Single replacements in a nanobody directed at an anti-sigma factor antagonist

The target is an anti-sigma factor antagonist from Actinomycetes.

Target sequence: MTAIENADRPGRLSFAHHVVDGIRVVTMRGEIDHDVKDLFEEALLTGGDGAPPPRIVVDLGGVTFMDSSGINVLVAAHRRVSGERGWLRIAAAQESVLRVLQLVGVDTFIPCHPAIEQALSG

Starting nanobody (VHH), numbered sequentially along the chain: EVKLVESGGGLVQPGGSLRLSCAASGFTVSSADMGWYRQTPGKQRDLVADIDQSGKLYYGDSVKGRFTISRDNTKNTVYLQMNSLKPEDTAVYYCAALVLLGRLLEYWGQGTQVTVSS

In silico complex, binder last:
């Protein structure tokens, strides 16, 4: 029997996607850590609905936390889509997540934009 | 000092096999995203195969089923086994690493030539 109630428990990472002008927009919600890294990777790499080359915007607006597991997934996804002559861009990362991405230097490899609309136009 | 040294390139007949090696120093290959790229004259480098820190593999569509990337952590080395080689596989092959050493840093080897010709 657990003493923990349900209101603030880490939820599963959830995602949805849609296509805008051939660009796959993947909207993420939750916390990204080791426990959900496979789901995060699947959301980015397995659900390709667009024609090659892959063009993906990752909307991190609903993501409240990201650790090195999430960073490694982003790096691997970037390498894969770039190798297929596509691109991966990050949109709307919250301040805490954006700070980690910038501190590590992910933003030098993966463009980070404040909003989806900016990420879509490049 | 970080170094990546490729070896194992050469001339091979169509249908043949080669194994490329990338010996790394200055970091541990299991702590990096390691990849093989190839480039023909006048074209951009293409990602051939990648192995991430967790050991997950990626292959370009043109090499799936024919090429295998692997790593040997005790030798700090990454391999590319290339089977059923085609003339279209002719290129300079580069080992590359994307390593988190406080910051995300990218390293490249000097490349090794693979020529597939009868």
């Amino acid at each position: 029997m657990t003493a923990i109630e349900n209101a603030d428990r880490p939820g599963r990472l959830s995602f949805a996607h849609h296509v805008v002008d051939g660009i796959r927009v993947v909207t993420m919600r939750g916390e990204i850590d080791h426990d959900v890294k496979d789901l995060f990777e699947e959301a980015l790499l397995t659900g390709g609905d667009g024609a090659p080359p892959p063009r993906i915007v990752v909307d991190l607006g609903g993501v409240t936390f990201m650790d090195s597991s999430g960073i490694n997934v982003l790096v691997a996804a970037h390498r894969r889509v770039s190798g297929e002559r596509g691109w991966l861009r990050i949109a709307a990362a919250q301040e805490s997540v954006l700070r980690v991405l910038q501190l590590v230097g992910v933003d030098t490899f993966i463009p980070c934009h404040p909003a989806i609309e900016q990420a879509l136009s490049g | 000092e970080v170094k990546l040294v490729e070896s194992g390139g050469g001339l091979v007949q169509p249908g043949g096999s080669l194994r490329l090696s990338c010996a790394a120093s200055g970091f541990t290959v299991s702590s990096a995203d390691m990849g093989w790229y190839r480039q023909t004259p006048g074209k951009q480098r293409d990602l051939v195969a990648d192995i991430d820190q967790s050991g997950k593999l990626y292959y370009g569509d043109s090499v799936k089923g024919r090429f295998t990337i692997s790593r040997d952590n005790t030798k700090n080395t990454v391999y590319l086994q290339m089977n059923s080689l085609k003339p279209e596989d002719t290129a300079v092959y580069y080992c590359a690493a994307l390593v988190l050493l406080g910051r995300l840093l990218e390293y490249w080897g000097q490349g090794t030539q693979v020529t597939v010709s009868s």

All structures and changes in binding described here are computed, not measured.

Following K56G in CDR2, the nanobody is predicted to bind more weakly than the starting design. Binder K56 forms salt bridges with target D38 and E41 and rests against the latter. Glycine has no side chain to offer these acids, which may explain the loss, although the mutant cannot be placed reliably on the target. The starting sequence remains the working design.

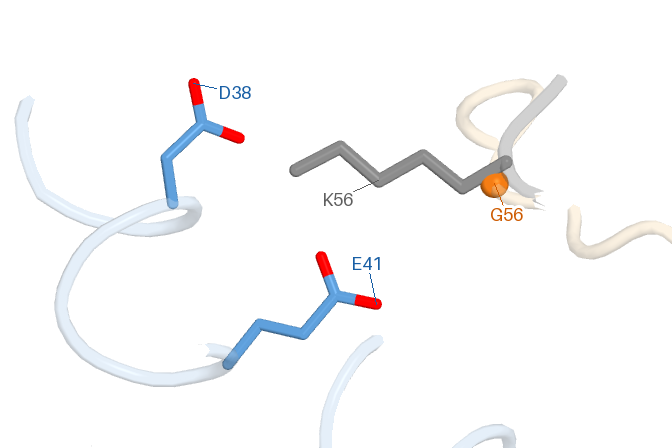
K56G laid onto the earlier design's pose near target D38 and E41, with the old side chain in gray, the new residue in orange and target residues in blue. Only one of the repeated predictions is pictured each time, with dashes for its possible hydrogen bonds; the description keeps to bonds found in a majority of the models.

L105Q in CDR3 makes the binder stickier toward the target in the prediction. Neither leucine nor glutamine keeps a steady contact with the target, so the contacts do not explain the gain. L105Q enters the working design.

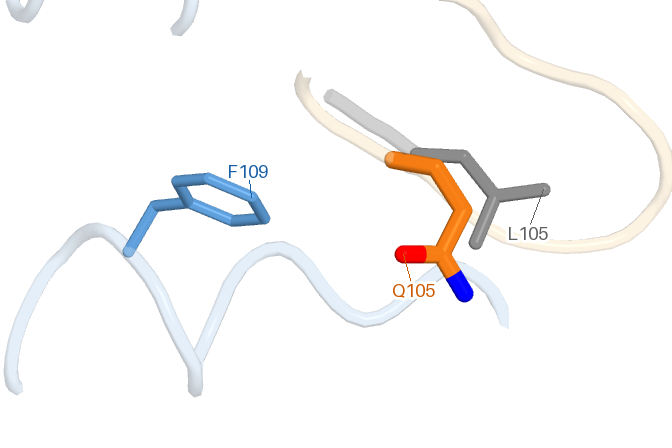
L105Q, shown with target F109.

For Q53H in CDR2, binding is expected to fall. Binder Q53 hydrogen-bonds to target N72, whereas histidine only leans against it. Elsewhere, binder Y37 loses its hydrogen bond to target R79. Either loss could contribute, and Q53 is retained.

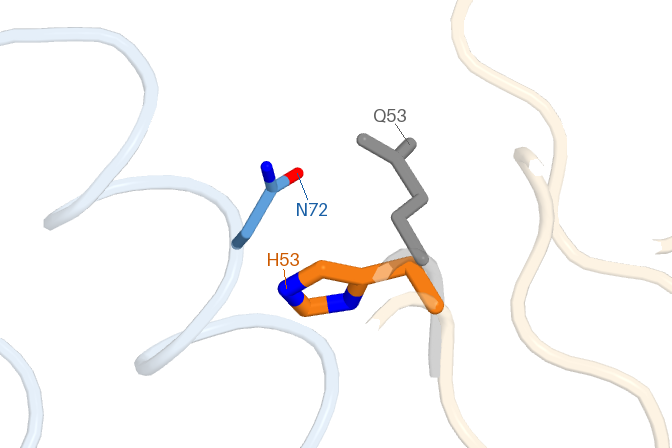
Q53H, shown with target N72.

The effect of L100I in CDR3 is a large boost in predicted binding. Both side chains lie against target V104, and the mutant adds a backbone hydrogen bond between binder D33 and target R79. Isoleucine has the volume of leucine but branches closer to the backbone, so it may fit this nonpolar spot better or steady the loop. L100I is carried forward with L105Q.

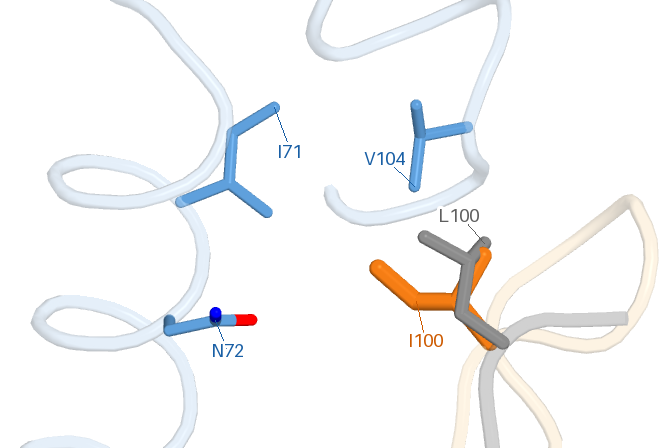
L100I, shown with target I71, N72 and V104.

Computationally, the Q53V mutant binds comparably to the working design. Valine keeps contact with target N72 but cannot form the hydrogen bond that glutamine makes. New contacts of binder L47 with target R79 and binder D52 with target A76 may compensate. The replacement is not adopted.

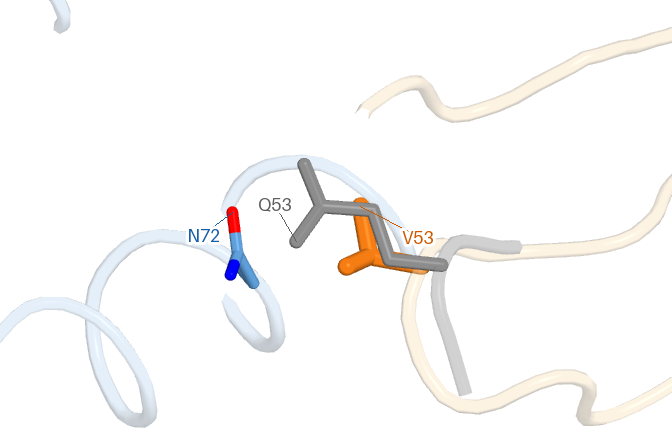
Q53V, shown with target N72.

Following I100Y, the nanobody is predicted to bind far more weakly. Isoleucine sits against target V104, but with tyrosine no dependable arrangement of the complex emerges. The long aromatic side chain is plausibly too bulky for a site that accommodates leucine and isoleucine. I100 stays.

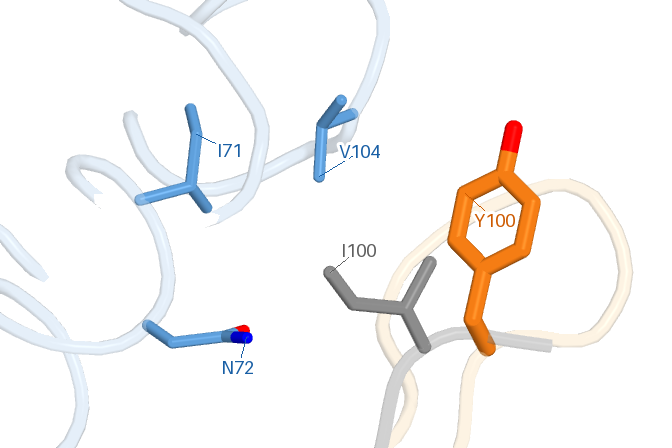
I100Y, shown with target I71, N72 and V104.

M34Q in CDR1 loosens the binder's modelled hold on the target. Either residue only grazes target R79, but the neighboring binder residue D33 loses its backbone hydrogen bond to that arginine. This methionine usually points into the core of a nanobody, so a polar amide may disturb the support beneath CDR1. M34 is kept.

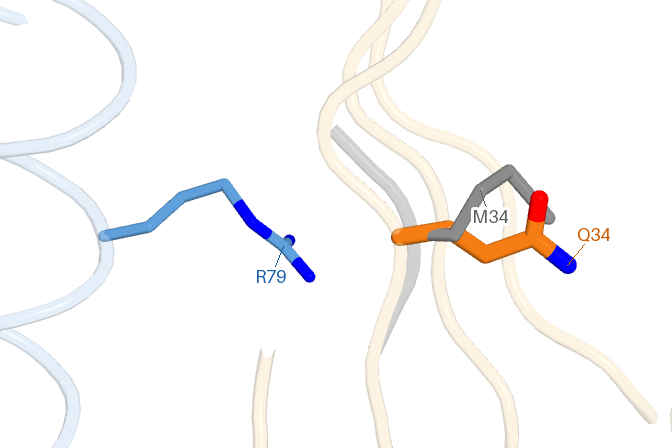
M34Q, shown with target R79.

For A97Q at the base of CDR3, binding is expected to fall sharply. The alanine makes only marginal contact with target R79, and the mutant's position on the target is uncertain. So slight a contact is unlikely to account for the drop. More probably, glutamine crowds a space suited to a methyl group. The working design keeps A97.

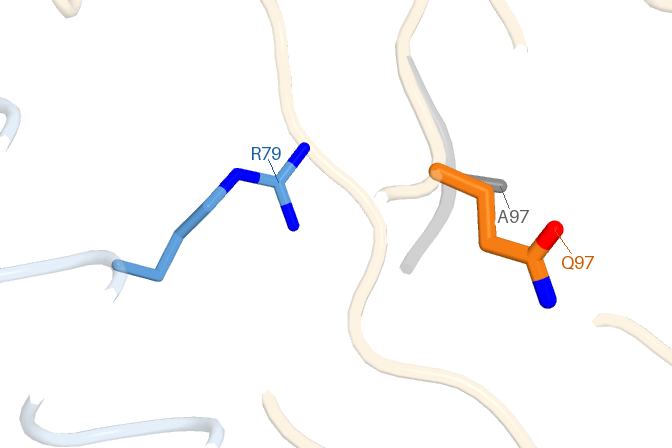
A97Q laid onto the earlier design's pose, with target R79.

K56N leaves predicted binding essentially as it was. In the working design, lysine lies along target E41 and forms a salt bridge with it. Asparagine makes a hydrogen bond to the same glutamate instead, while binder D52 gains contact with target A76. A neutral polar group thus seems able to stand in for the charge. K56N is not carried forward.

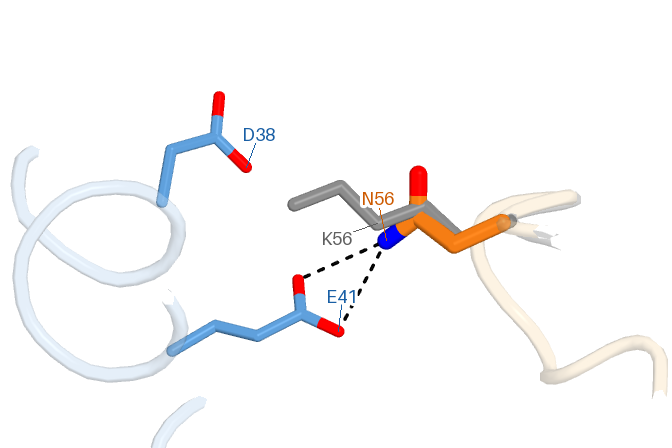
K56N, shown with target D38 and E41.

In the computation, the CDR3 mutant E106A compares very unfavorably with the working design. Binder E106 rests against target F109, and the alanine mutant yields no trustworthy binding geometry. Shortening the side chain probably removes that contact, and it also takes away a negative charge that may suit this arginine-rich face of the target. E106 is retained.

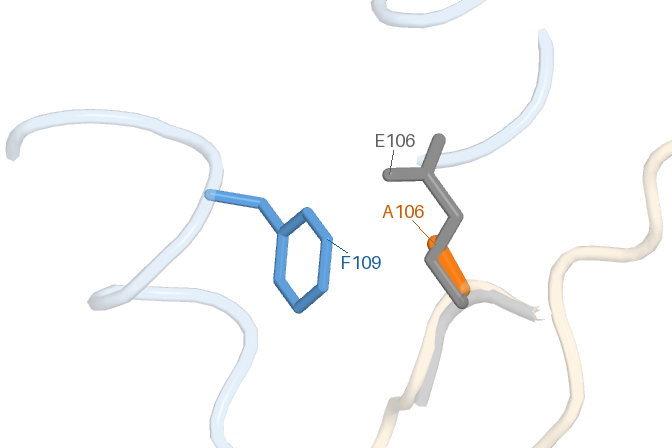
E106A laid onto the earlier design's pose, with target F109.

Following I100D, predicted binding is much weaker. The isoleucine that meets target V104 gives way to a carboxylate, and the complex can no longer be modelled with confidence. Stripping water from a charge beside a valine is likely to be costly. Taken with the tyrosine result, this suggests that the position needs both nonpolar character and moderate size. I100 again stays.

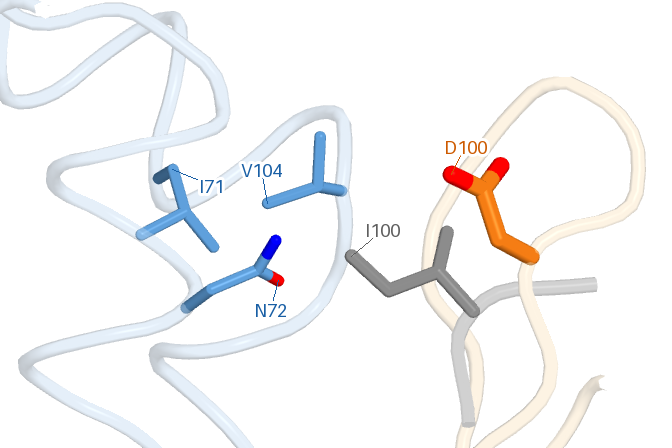
I100D, shown with target I71, N72 and V104.

Y58M in CDR2 leaves the modelled binder about as sticky as before. Tyrosine lies against target R80 and hydrogen-bonds to target E84, whereas methionine preserves only the R80 contact. Binder L57 gains a backbone hydrogen bond to R80, and binder Y37 stops packing against target R79. The gains and losses appear to balance, and Y58 is kept.

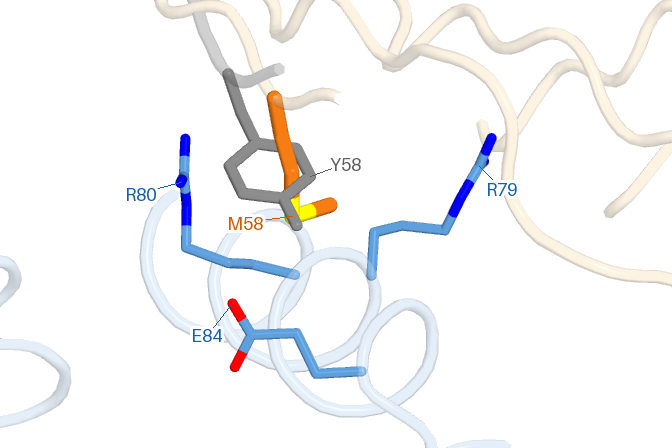
Y58M, shown with target R79, R80 and E84.

For K56S, binding is expected to rise. In place of lysine's packing and salt bridge with target E41, serine hydrogen-bonds to target E41 and R80 and adds a backbone hydrogen bond to R80. Binder L47 and D50 now press against target R79, while binder D33 shifts its packing from R79 to target A76. A short hydroxyl side chain can both donate and accept hydrogen bonds, which may suit a place between an acid and an arginine. Glycine offers no such group, and lysine and asparagine engage E41 without R80. K56S joins the working design.

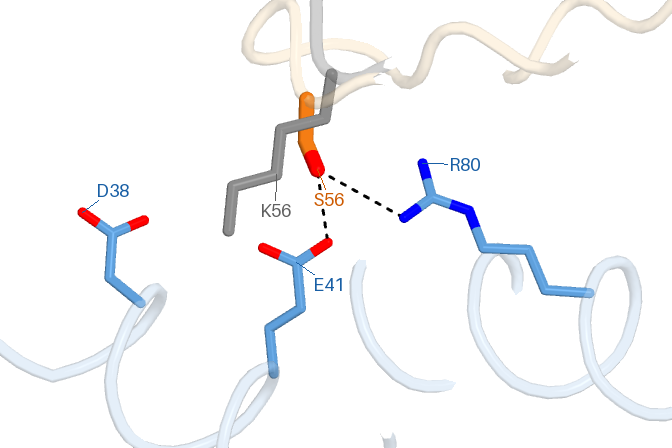
K56S, shown with target D38, E41 and R80.

By calculation, the binder carrying R103K in CDR3 performs much like the working design. Lysine keeps arginine's hydrogen bonds to the backbone of target Q102 and L103 but loses its contact with target V104. Reaching the backbone with a long hydrogen-bond donor may therefore matter more than that packing. R103 remains.

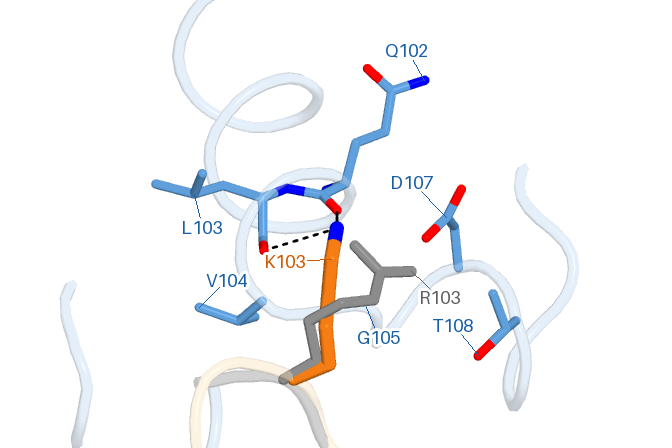
R103K, shown with target Q102, L103, V104, G105, D107 and T108.

Following L57D in CDR2, the nanobody is predicted to bind more weakly. Both residues merely brush target R80, but the surroundings rearrange. Binder D50 gains packing and binder D52 a salt bridge with R80, and binder D33 trades its salt bridge with target R79 for a hydrogen bond to the backbone of target A76. Binder S54 no longer packs against target K37, and binder S56 loses its hydrogen bond to target E41. The cost appears to be indirect, and L57 is kept.

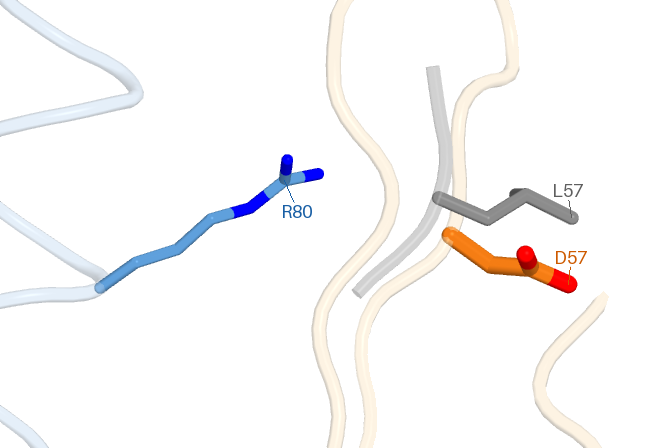
L57D, shown with target R80.

D33W in CDR1 renders the binder less sticky in the prediction. Aspartate touches target A76 and holds target R79 through a salt bridge and a backbone hydrogen bond. Tryptophan spreads over target N72, V75, A76 and R79 and hydrogen-bonds to the side chain and backbone of N72. Meanwhile, binder L47 and D50 lose their packing with R79, as does binder S54 with target K37. The broad ring apparently cannot make up for these losses and the missing charge pair, so D33 stays.

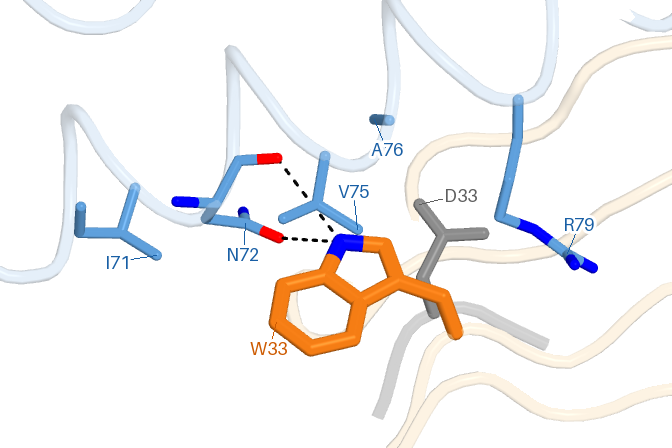
D33W, shown with target I71, N72, V75, A76 and R79.

For L57Y, binding is expected to decline. Like leucine, tyrosine hardly reaches target R80. Binder D33 and D50 lose their salt bridges with target R79, gaining a hydrogen bond to the backbone of target A76 and contact with R80, respectively. A backbone hydrogen bond to target R85 passes from binder R45 to Q44. Since aspartate and tyrosine each disrupt the pairing of D33 with R79, leucine may help keep the binding face aligned. L57 is retained.

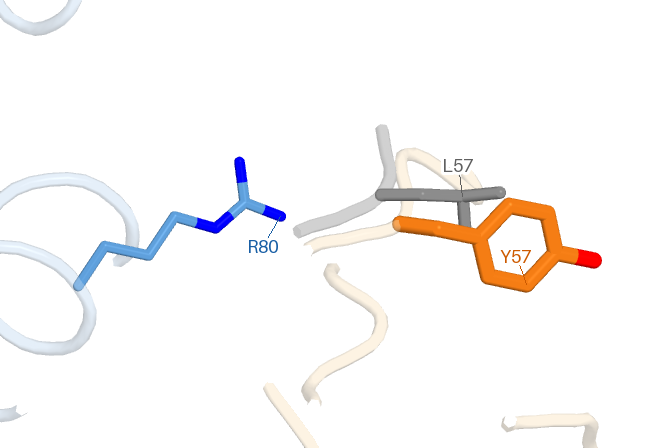
L57Y, shown with target R80.

The best design overall carries K56S, L100I and L105Q. It is predicted to bind far better than the starting nanobody, and its interface is modelled with confidence.

Final sequence: EVKLVESGGGLVQPGGSLRLSCAASGFTVSSADMGWYRQTPGKQRDLVADIDQSGSLYYGDSVKGRFTISRDNTKNTVYLQMNSLKPEDTAVYYCAALVILGRLQEYWGQGTQVTVSS

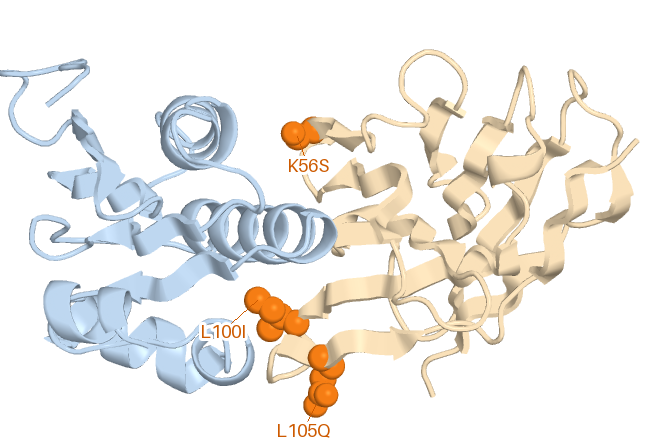
The whole final complex, with the target in pale blue, the binder in pale orange and the side chains of binder S56, I100 and Q105 as orange spheres.

The predictions favor a binder that surrounds target R79 with acids at positions 33, 50 and 106, supported by a hydrogen bond from binder Y37 and packing from L47 and L98. The nonpolar patch of target V75, V104, V106 and F109 suits aliphatic side chains in CDR3, namely leucines at 98 and 104 and, best of those tried, isoleucine at 100. Near target E41 and R80, a small polar serine is preferred at binder position 56, while framework residues 44 to 46 engage target R85. Glutamine is favored over leucine at binder position 105, for reasons the contacts leave open. Valine at 53, methionine at 58 and lysine at 103 are each tolerated.

In the binder, the predictions disfavor a bulky ring or an acid at 100, shortening E106, enlarging A97, glycine at 56, histidine at 53 and exchanging the charge of D33 for aromatic surface. They also favor leaving M34 and L57 in place, as a residue that scarcely meets the target may still position others that do.